Side-chain changes in a minibinder against an LPS-assembly lipoprotein

The target was an LPS-assembly lipoprotein from Phyllobacteriaceae, or possibly one domain of it.

Target sequence: MTGSVNDNIRSKLASISINQPGDRVTQEVRNNLIFLFGGGAGEPTSPVYSLQLGISSRDLSLLLVQNATNDKSGQPTAGSMRMTGNYTLTRLSDGKVVGNGTRIVTADYDAPRQRYAVLRAQRDANIRAAREVAEAINLSIAQDLSKL

Starting binder sequence: SDAARKRMLRELLRLAERYLRRSEAQLARAERNDNGSPGARNAIAETRQVIRELRQARRNFRRKLAQ

Predicted complex (target, then binder):
Amino acid sequence: MTGSVNDNIRSKLASISINQPGDRVTQEVRNNLIFLFGGGAGEPTSPVYSLQLGISSRDLSLLLVQNATNDKSGQPTAGSMRMTGNYTLTRLSDGKVVGNGTRIVTADYDAPRQRYAVLRAQRDANIRAAREVAEAINLSIAQDLSKL
Amino acid sequence: SDAARKRMLRELLRLAERYLRRSEAQLARAERNDNGSPGARNAIAETRQVIRELRQARRNFRRKLAQ
Repeated sequence: MTGSVNDNIRSKLASISINQPGDRVTQEVRNNLIFLFGGGAGEPTSPVYSLQLGISSRDLSLLLVQNATNDKSGQPTAGSMRMTGNYTLTRLSDGKVVGNGTRIVTADYDAPRQRYAVLRAQRDANIRAAREVAEAINLSIAQDLSKL
Repeated sequence: SDAARKRMLRELLRLAERYLRRSEAQLARAERNDNGSPGARNAIAETRQVIRELRQARRNFRRKLAQ
């Protein structure tokens, strides 16, 4: 059936182009979304929709470090990375916004004392958060497209 | 086909339920860590809004699946 929810959503997802990111965190979310939308086929050559992303990442570990949960041995405190993804989906034919929203995820990490280990843990948490926020945005876009 | 439509809707519903559980856990954590700051209050409010939207998505997919 042409116009069925299943056929329509998959085809529409594959027709989304995503704006070029201004930073690494947004690039990571974008890369995940390209895969989710196209299933490995890459970005469309003739897009029908444009997706604008705004991604921010905030390390909440300063609050966790200041809590009484730190032990006397200097054992590393757990950190938490909060990622907020804003999106706006626009139909290119008429410029109409067909969906927008905000998604928030948190990714935890161990905060060891060694400097390079902390930096790697923070990077790994950002990568995990980017995957999760991309999946949440994909779900929201699927819902937005299901209404058309 | 109707079977393909229902399969997609079930997958979307399962995804919505998974992210709803994750968002509820995030809210509980944010509420436990609430120090009264504007940043903490904003995080709670934003997470509550996400939960409302995911509940709406779950209702939408359930309704479409019942049709």

All structures and binding effects described here were predicted by computation, and none was measured.

In the first trial, adding L15Q and N60D to the binder was predicted to leave binding about the same. Glutamine at position 15, in the binder's first helix, lay against target L139 as leucine had. On the second helix, N60 had only grazed target Q143 and S146, whereas aspartate formed a hydrogen bond to Q143. The pair brought no net benefit, so the starting design remained the parent sequence, the best design so far and the basis for the next change.

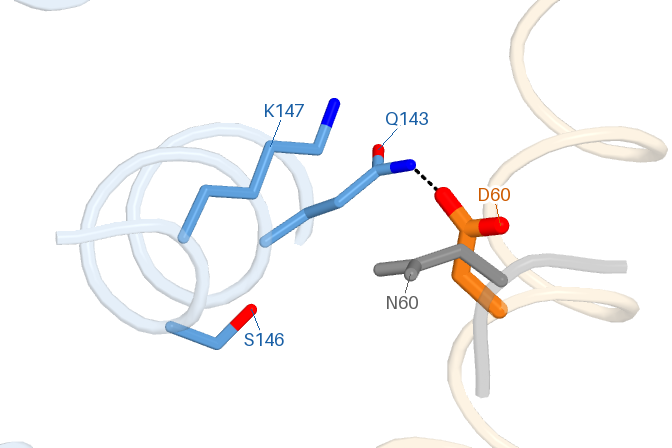
The N60D change near target Q143, S146 and K147, with the old side chain in gray, the new one in orange and target residues in blue. In every panel, a dashed line is a polar contact in that particular model; the description keeps to bonds found in a majority of the models.

With A16V and K64T, predicted affinity fell sharply. Binder A16 had rested against target L139, and binder K64 had just reached target S146, but the variant could not be placed reliably on the target. Valine may have crowded a spot sized for alanine, and both new side chains are beta-branched, which helices tend to disfavor. Neither change could be blamed individually.

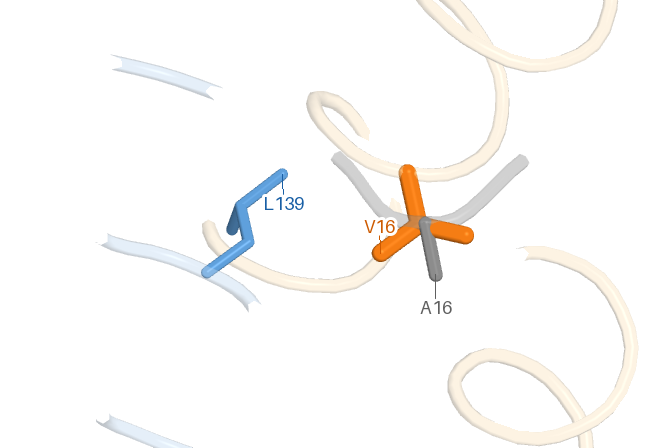
The A16V change beside target L139.

The interface with E53R was expected to be far worse than that of the parent sequence. E53, in the binder's second helix, had formed a salt bridge with target R103, and with arginine there no dependable binding mode emerged. Replacing an attraction with two facing positive charges was the likely cause.

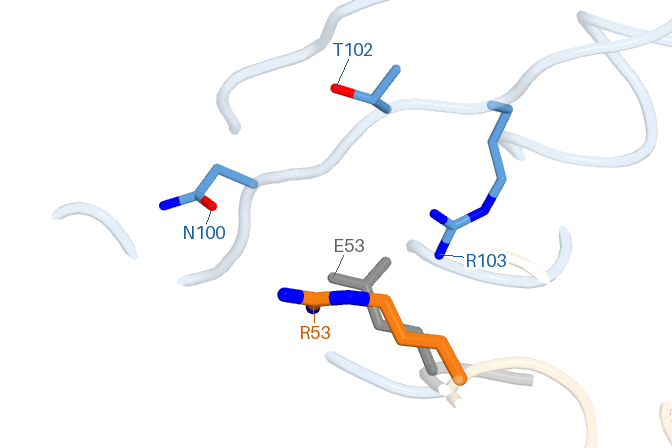
The E53R change near target N100, T102 and R103.

Adding K64H was predicted to tighten binding. The lysine near the end of the binder's second helix had hardly met target S146, while histidine lay against that residue and hydrogen-bonded to its backbone. A compact ring able to offer both surface and a polar partner probably suited this spot better than a flexible chain. Although binder Q26 lost contact with target V105 and binder R29 lost its salt bridge to target D108, this variant became the parent sequence.

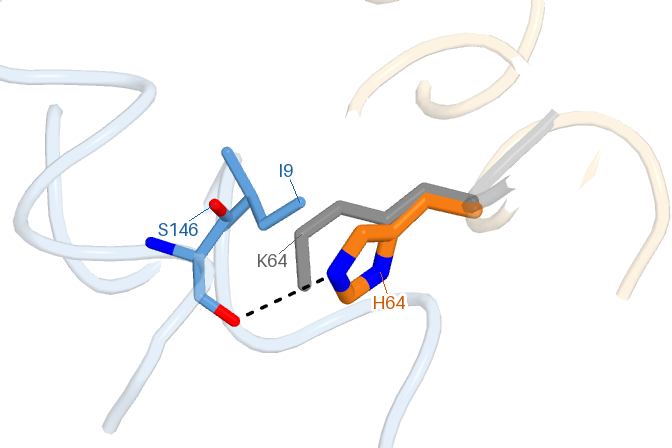
The K64H change near target I9 and S146, with the old binder laid onto the new pose.

For Y19N, predicted affinity went down. The tyrosine in the binder's first helix had hydrogen-bonded to target E135 and covered both E135 and L139. Asparagine kept the hydrogen bond and the L139 contact but no longer lay along E135. Binder R22 gained a salt bridge to E135, which apparently did not make up for the loss of the ring's surface.

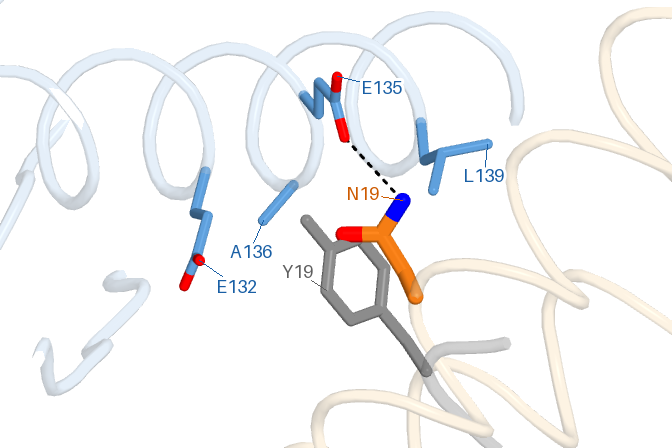
The Y19N change among target E132, E135, A136 and L139.

Combining M8Y with Y19N gave an interface expected to be better than that of the parent sequence. Binder M8 had touched target R10 and L13, and tyrosine extended that contact to I9. Binder N19 now rested on target L139 without its hydrogen bond. Further along the first helix, R22 gained a salt bridge to target E135, Q26 bonded to the backbone of target T106, and R29 regained target D108. Because Y19N alone had been unfavorable, the gain was probably owed to M8Y, whose broad ring could cover more of this partly hydrophobic patch. Both changes were carried into the new parent sequence.

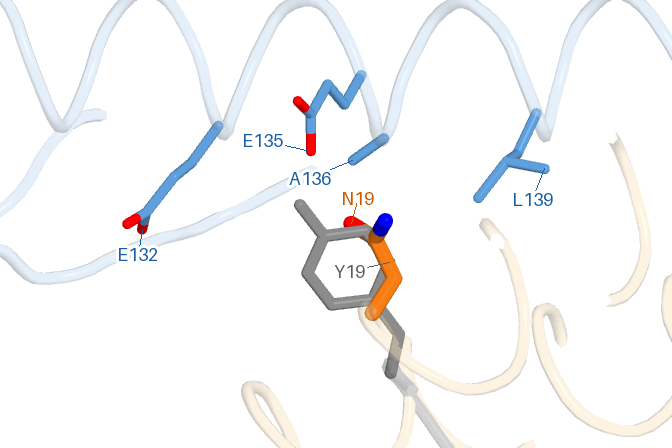
The Y19N change in the double variant, with target E132, E135, A136 and L139.

Introducing L15N and F61Y was predicted to make binding much weaker. Binder L15 had lain against target E135 and L139, and binder F61 against target A142 and Q143. The variant had no well-defined position on the target. Both changes put polar groups into nonpolar contacts, where burial may have been costly, but their effects could not be separated.

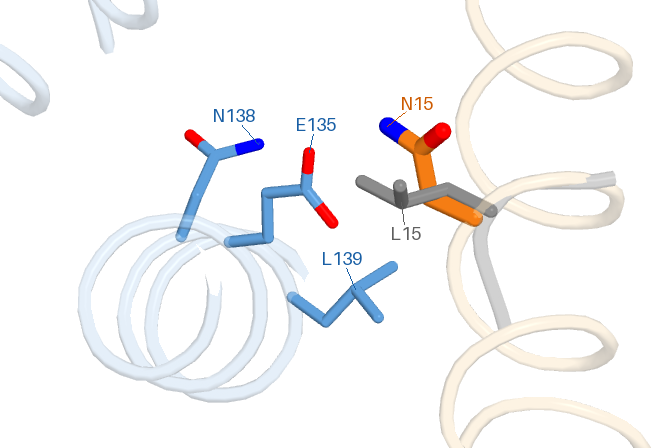
The L15N change near target E135, N138 and L139, with the variant laid onto the earlier design's pose.

Computed affinity dropped steeply with N19F and N60P. Binder N19 had touched target L139, while binder N60 had leaned on target Q143 and hydrogen-bonded to S146. No trustworthy complex was obtained. Proline cannot donate a backbone hydrogen bond and may have distorted the second helix, so the trial said little about phenylalanine at position 19.

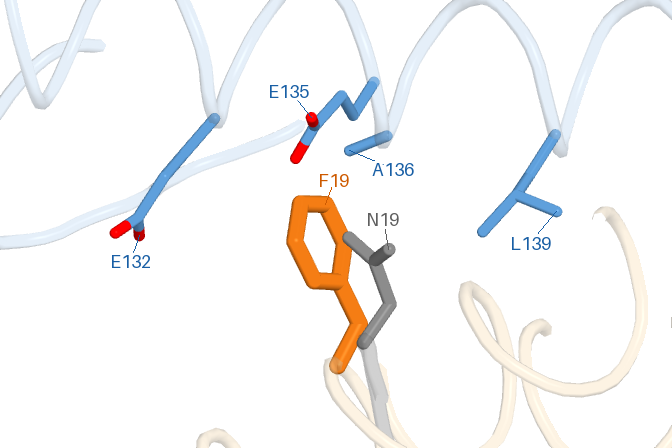
The N19F change among target E132, E135, A136 and L139.

The interface with Y8Q and E53F was predicted to be far poorer than that of the parent sequence. Glutamine at binder position 8 touched target N6 and R10, giving up the tyrosine's hydrophobic contacts with I9 and L13. Binder E53 had only brushed target T102 and R103, whereas phenylalanine met L139 and S140. Binder F61 also lost target Q143, and binder H64 no longer rested on target S146. This suggested that the second helix had shifted, although either change could have been responsible.

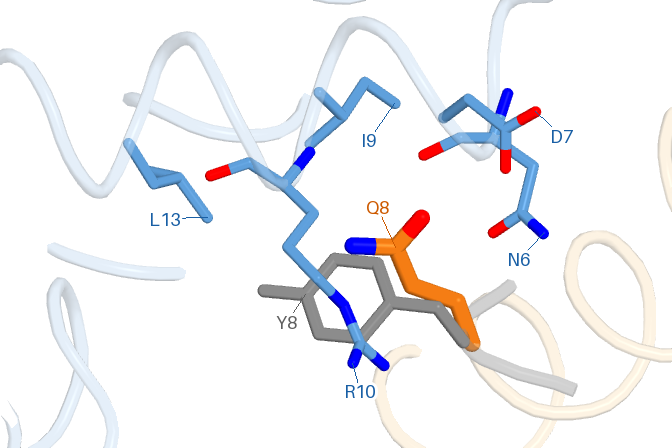
The Y8Q change near target N6, D7, I9, R10 and L13.

Adding R22G and Q26E to the binder's first helix was expected to weaken binding greatly. R22 had formed salt bridges with target E132 and E135, and glycine made no lasting contact. Q26 had touched target V105 and bonded to the T106 backbone, while glutamate paired with target R82 and hydrogen-bonded to T106. The new salt bridge was not enough to rescue the double variant.

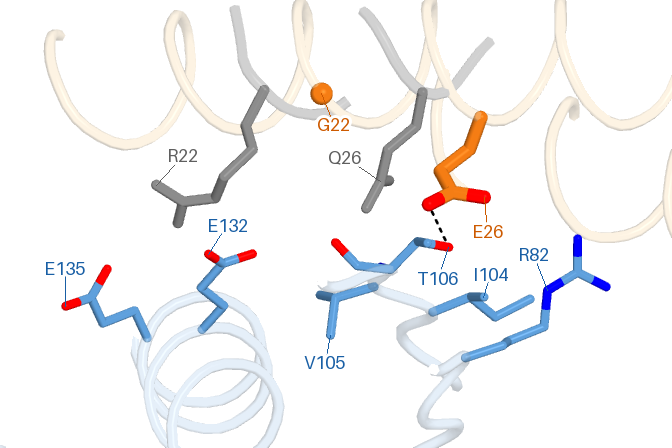
The Q26E and R22G changes near target R82, I104, V105, T106, E132 and E135.

With L12A and H64F, predicted affinity fell a long way. Binder L12 had spanned target I9 and A142, and binder H64 had rested on target S146. The model found no convincing placement for the variant. Alanine removed hydrophobic bulk and phenylalanine removed a ring's capacity to hydrogen-bond, and either loss might have mattered.

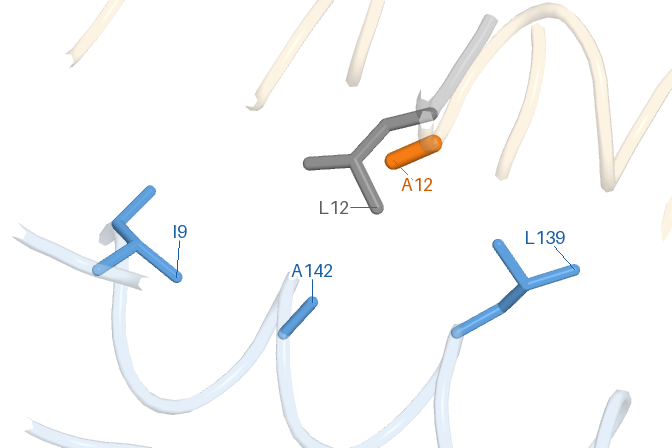
The L12A change near target I9, L139 and A142.

The interface with L15V was expected to be about equal to that of the parent sequence. Valine kept the leucine's contacts with target E135 and L139, and binder E53 came to lie against target R103. Position 15 seemed to tolerate a smaller hydrophobic side chain, but the change offered no advantage and was not kept.

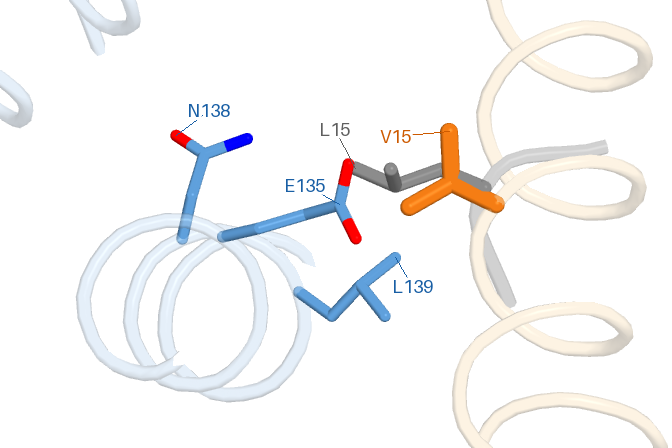
The L15V change beside target E135, N138 and L139.

Introducing L15P was predicted to weaken binding. Proline still touched target E135 and L139, so the contacts did not explain the decline. Strain in the binder's first helix was a plausible cause, since proline interrupts helical hydrogen bonding in a way that leucine and valine do not.

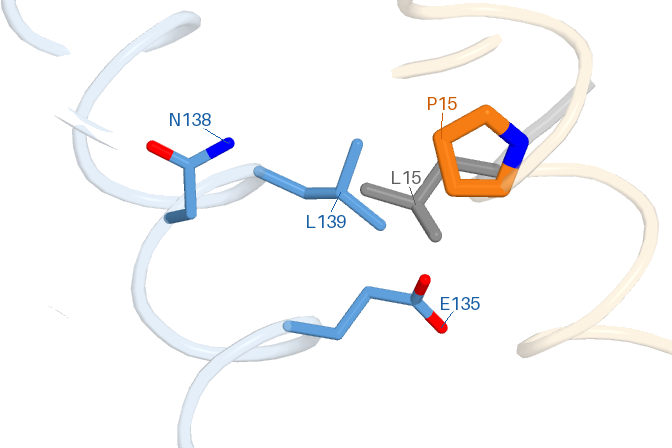
The L15P change beside target E135, N138 and L139.

For R22E with R29A, computed affinity was much lower. Glutamate at binder position 22 replaced the salt bridges to target E132 and E135 with a negative charge close to E132. Alanine at position 29 could not reach the target, so the bridge to D108 disappeared too. Both changes removed charge pairing with an acidic part of the target, and their shares of the loss were unresolved.

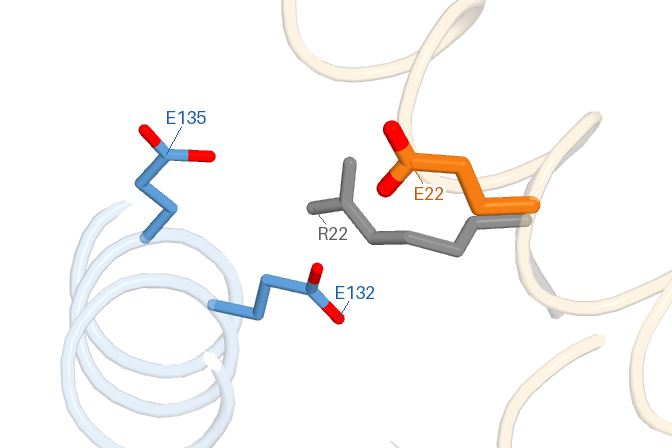
The R22E change facing target E132 and E135.

The interface with L12Q was predicted to be far worse than that of the parent sequence. Binder L12 had fitted against target I9 and A142, and the glutamine variant yielded no reliable complex. An amide probably found little to bond with between those nonpolar side chains. Together with the earlier variant containing L12A, this pointed to a need for hydrophobic bulk here.

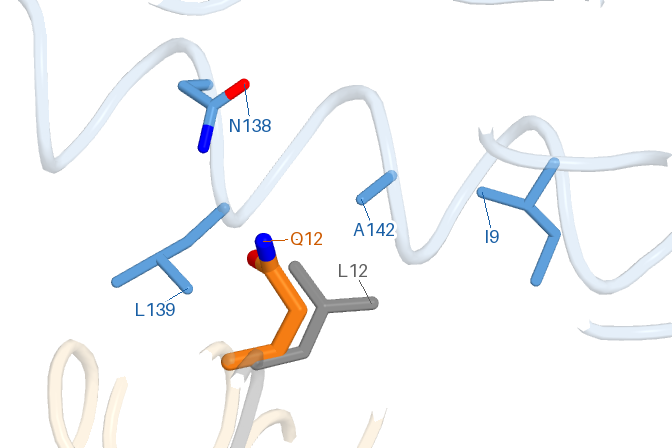
The L12Q change among target I9, N138, L139 and A142.

Adding V50L was predicted to make binding much tighter. Valine in the binder's second helix had only skimmed target I104, whereas leucine lightly touched R103, I104, V105 and A136. Binder E53 settled against target R103, while binder Q26 lost its bond to the target T106 backbone. Such light contacts did not fully explain so large a gain. Leucine may have better filled the space where a target strand meets a helix, and it also favors a helical backbone more than valine does. This variant became the parent sequence.

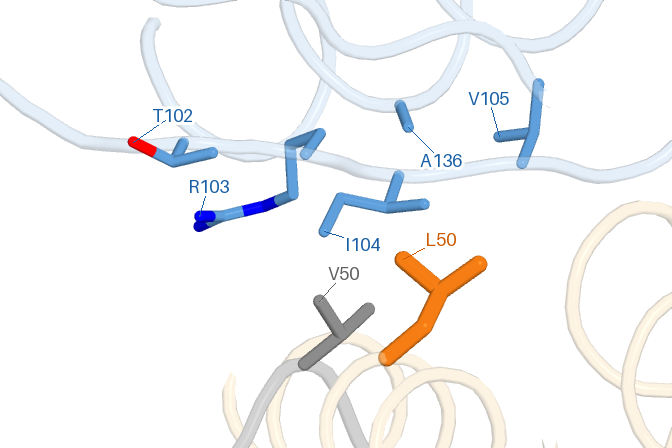
The V50L change near target T102, R103, I104, V105 and A136.

With R22Y, predicted affinity dropped sharply. Tyrosine still lay against target E132 and bonded to the backbone of target T106, but it could not replace the salt bridges to E132 and E135. On the binder's second helix, E53 no longer lay against target R103, F61 left target L139, and H64 lost its hydrogen bond to target S146. Bulk and hydrogen bonding appeared to be poor substitutes for positive charge.

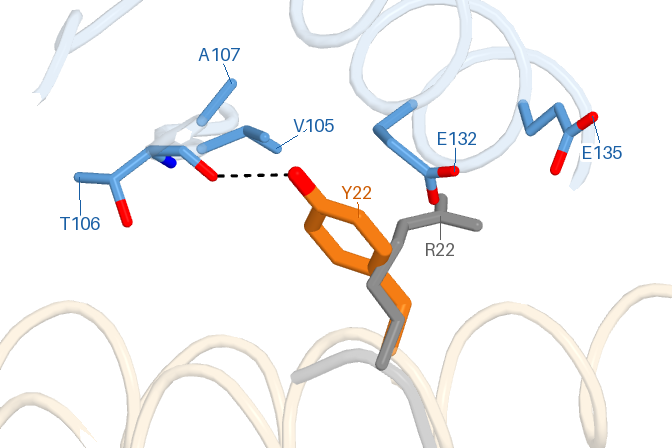
The R22Y change near target V105, T106, A107, E132 and E135.

The interface with R22G alone was expected to be far poorer than that of the parent sequence. Glycine again made no persistent contact where arginine had engaged target E132 and E135, showing that this change could cause a large loss without Q26E. Glycine may also have loosened the helix, but the missing positive charge was common to every replacement tried at this position.

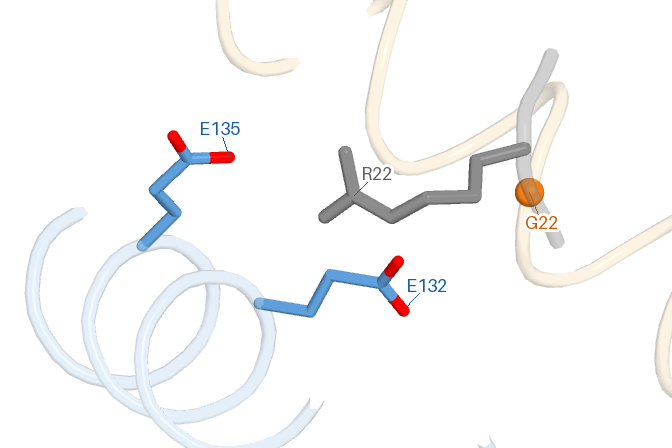
The R22G change facing target E132 and E135.

Introducing R29E was predicted to make binding much weaker. Binder R29 had paired with target D108, and glutamate held no stable contact. Binder Q26 traded its packing against target T106 for a backbone hydrogen bond, and binder E53 ceased to lie against target R103. The lost salt bridge, perhaps compounded by repulsion from D108, was the likely cause.

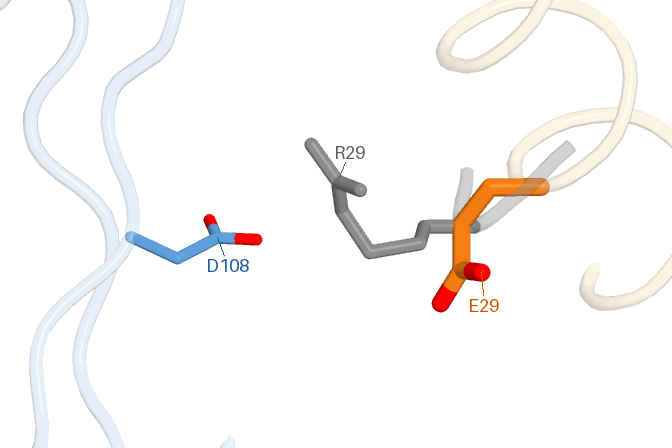
The R29E change facing target D108.

The best design overall carried M8Y, Y19N, V50L and K64H. It had a confidently modelled interface and was predicted to bind far better than the starting design.

Final binder sequence: SDAARKRYLRELLRLAERNLRRSEAQLARAERNDNGSPGARNAIAETRQLIRELRQARRNFRRHLAQ

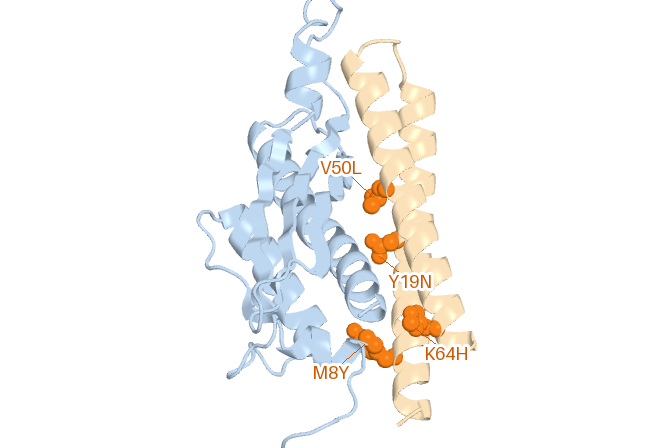
The whole final complex, with the target in pale blue, the binder in pale orange and side chains that differ from the start as orange spheres.

The predictions favored a binder that combined hydrophobic coverage with matched charges. On its first helix, they favored an aromatic ring at position 8 over target I9, R10 and L13, and leucine at 12 against target I9 and A142. Around target L139, position 15 accepted leucine or valine, and a small residue at 16 seemed prudent. Asparagine at 19 was carried along with M8Y but was not a gain by itself. Arginine was strongly favored at 22, facing target E132 and E135, and at 29, facing target D108.

On the binder's second helix, the predictions favored leucine at 50 near target I104, glutamate at 53 opposite target R103, and histidine at 64 against target S146. N60 and F61 also contributed contacts around target Q143, although neither was tested alone. The things to avoid were charge reversal at 22, 29 or 53, loss of the positive charge at 22, a polar residue at 12, and proline within the helices.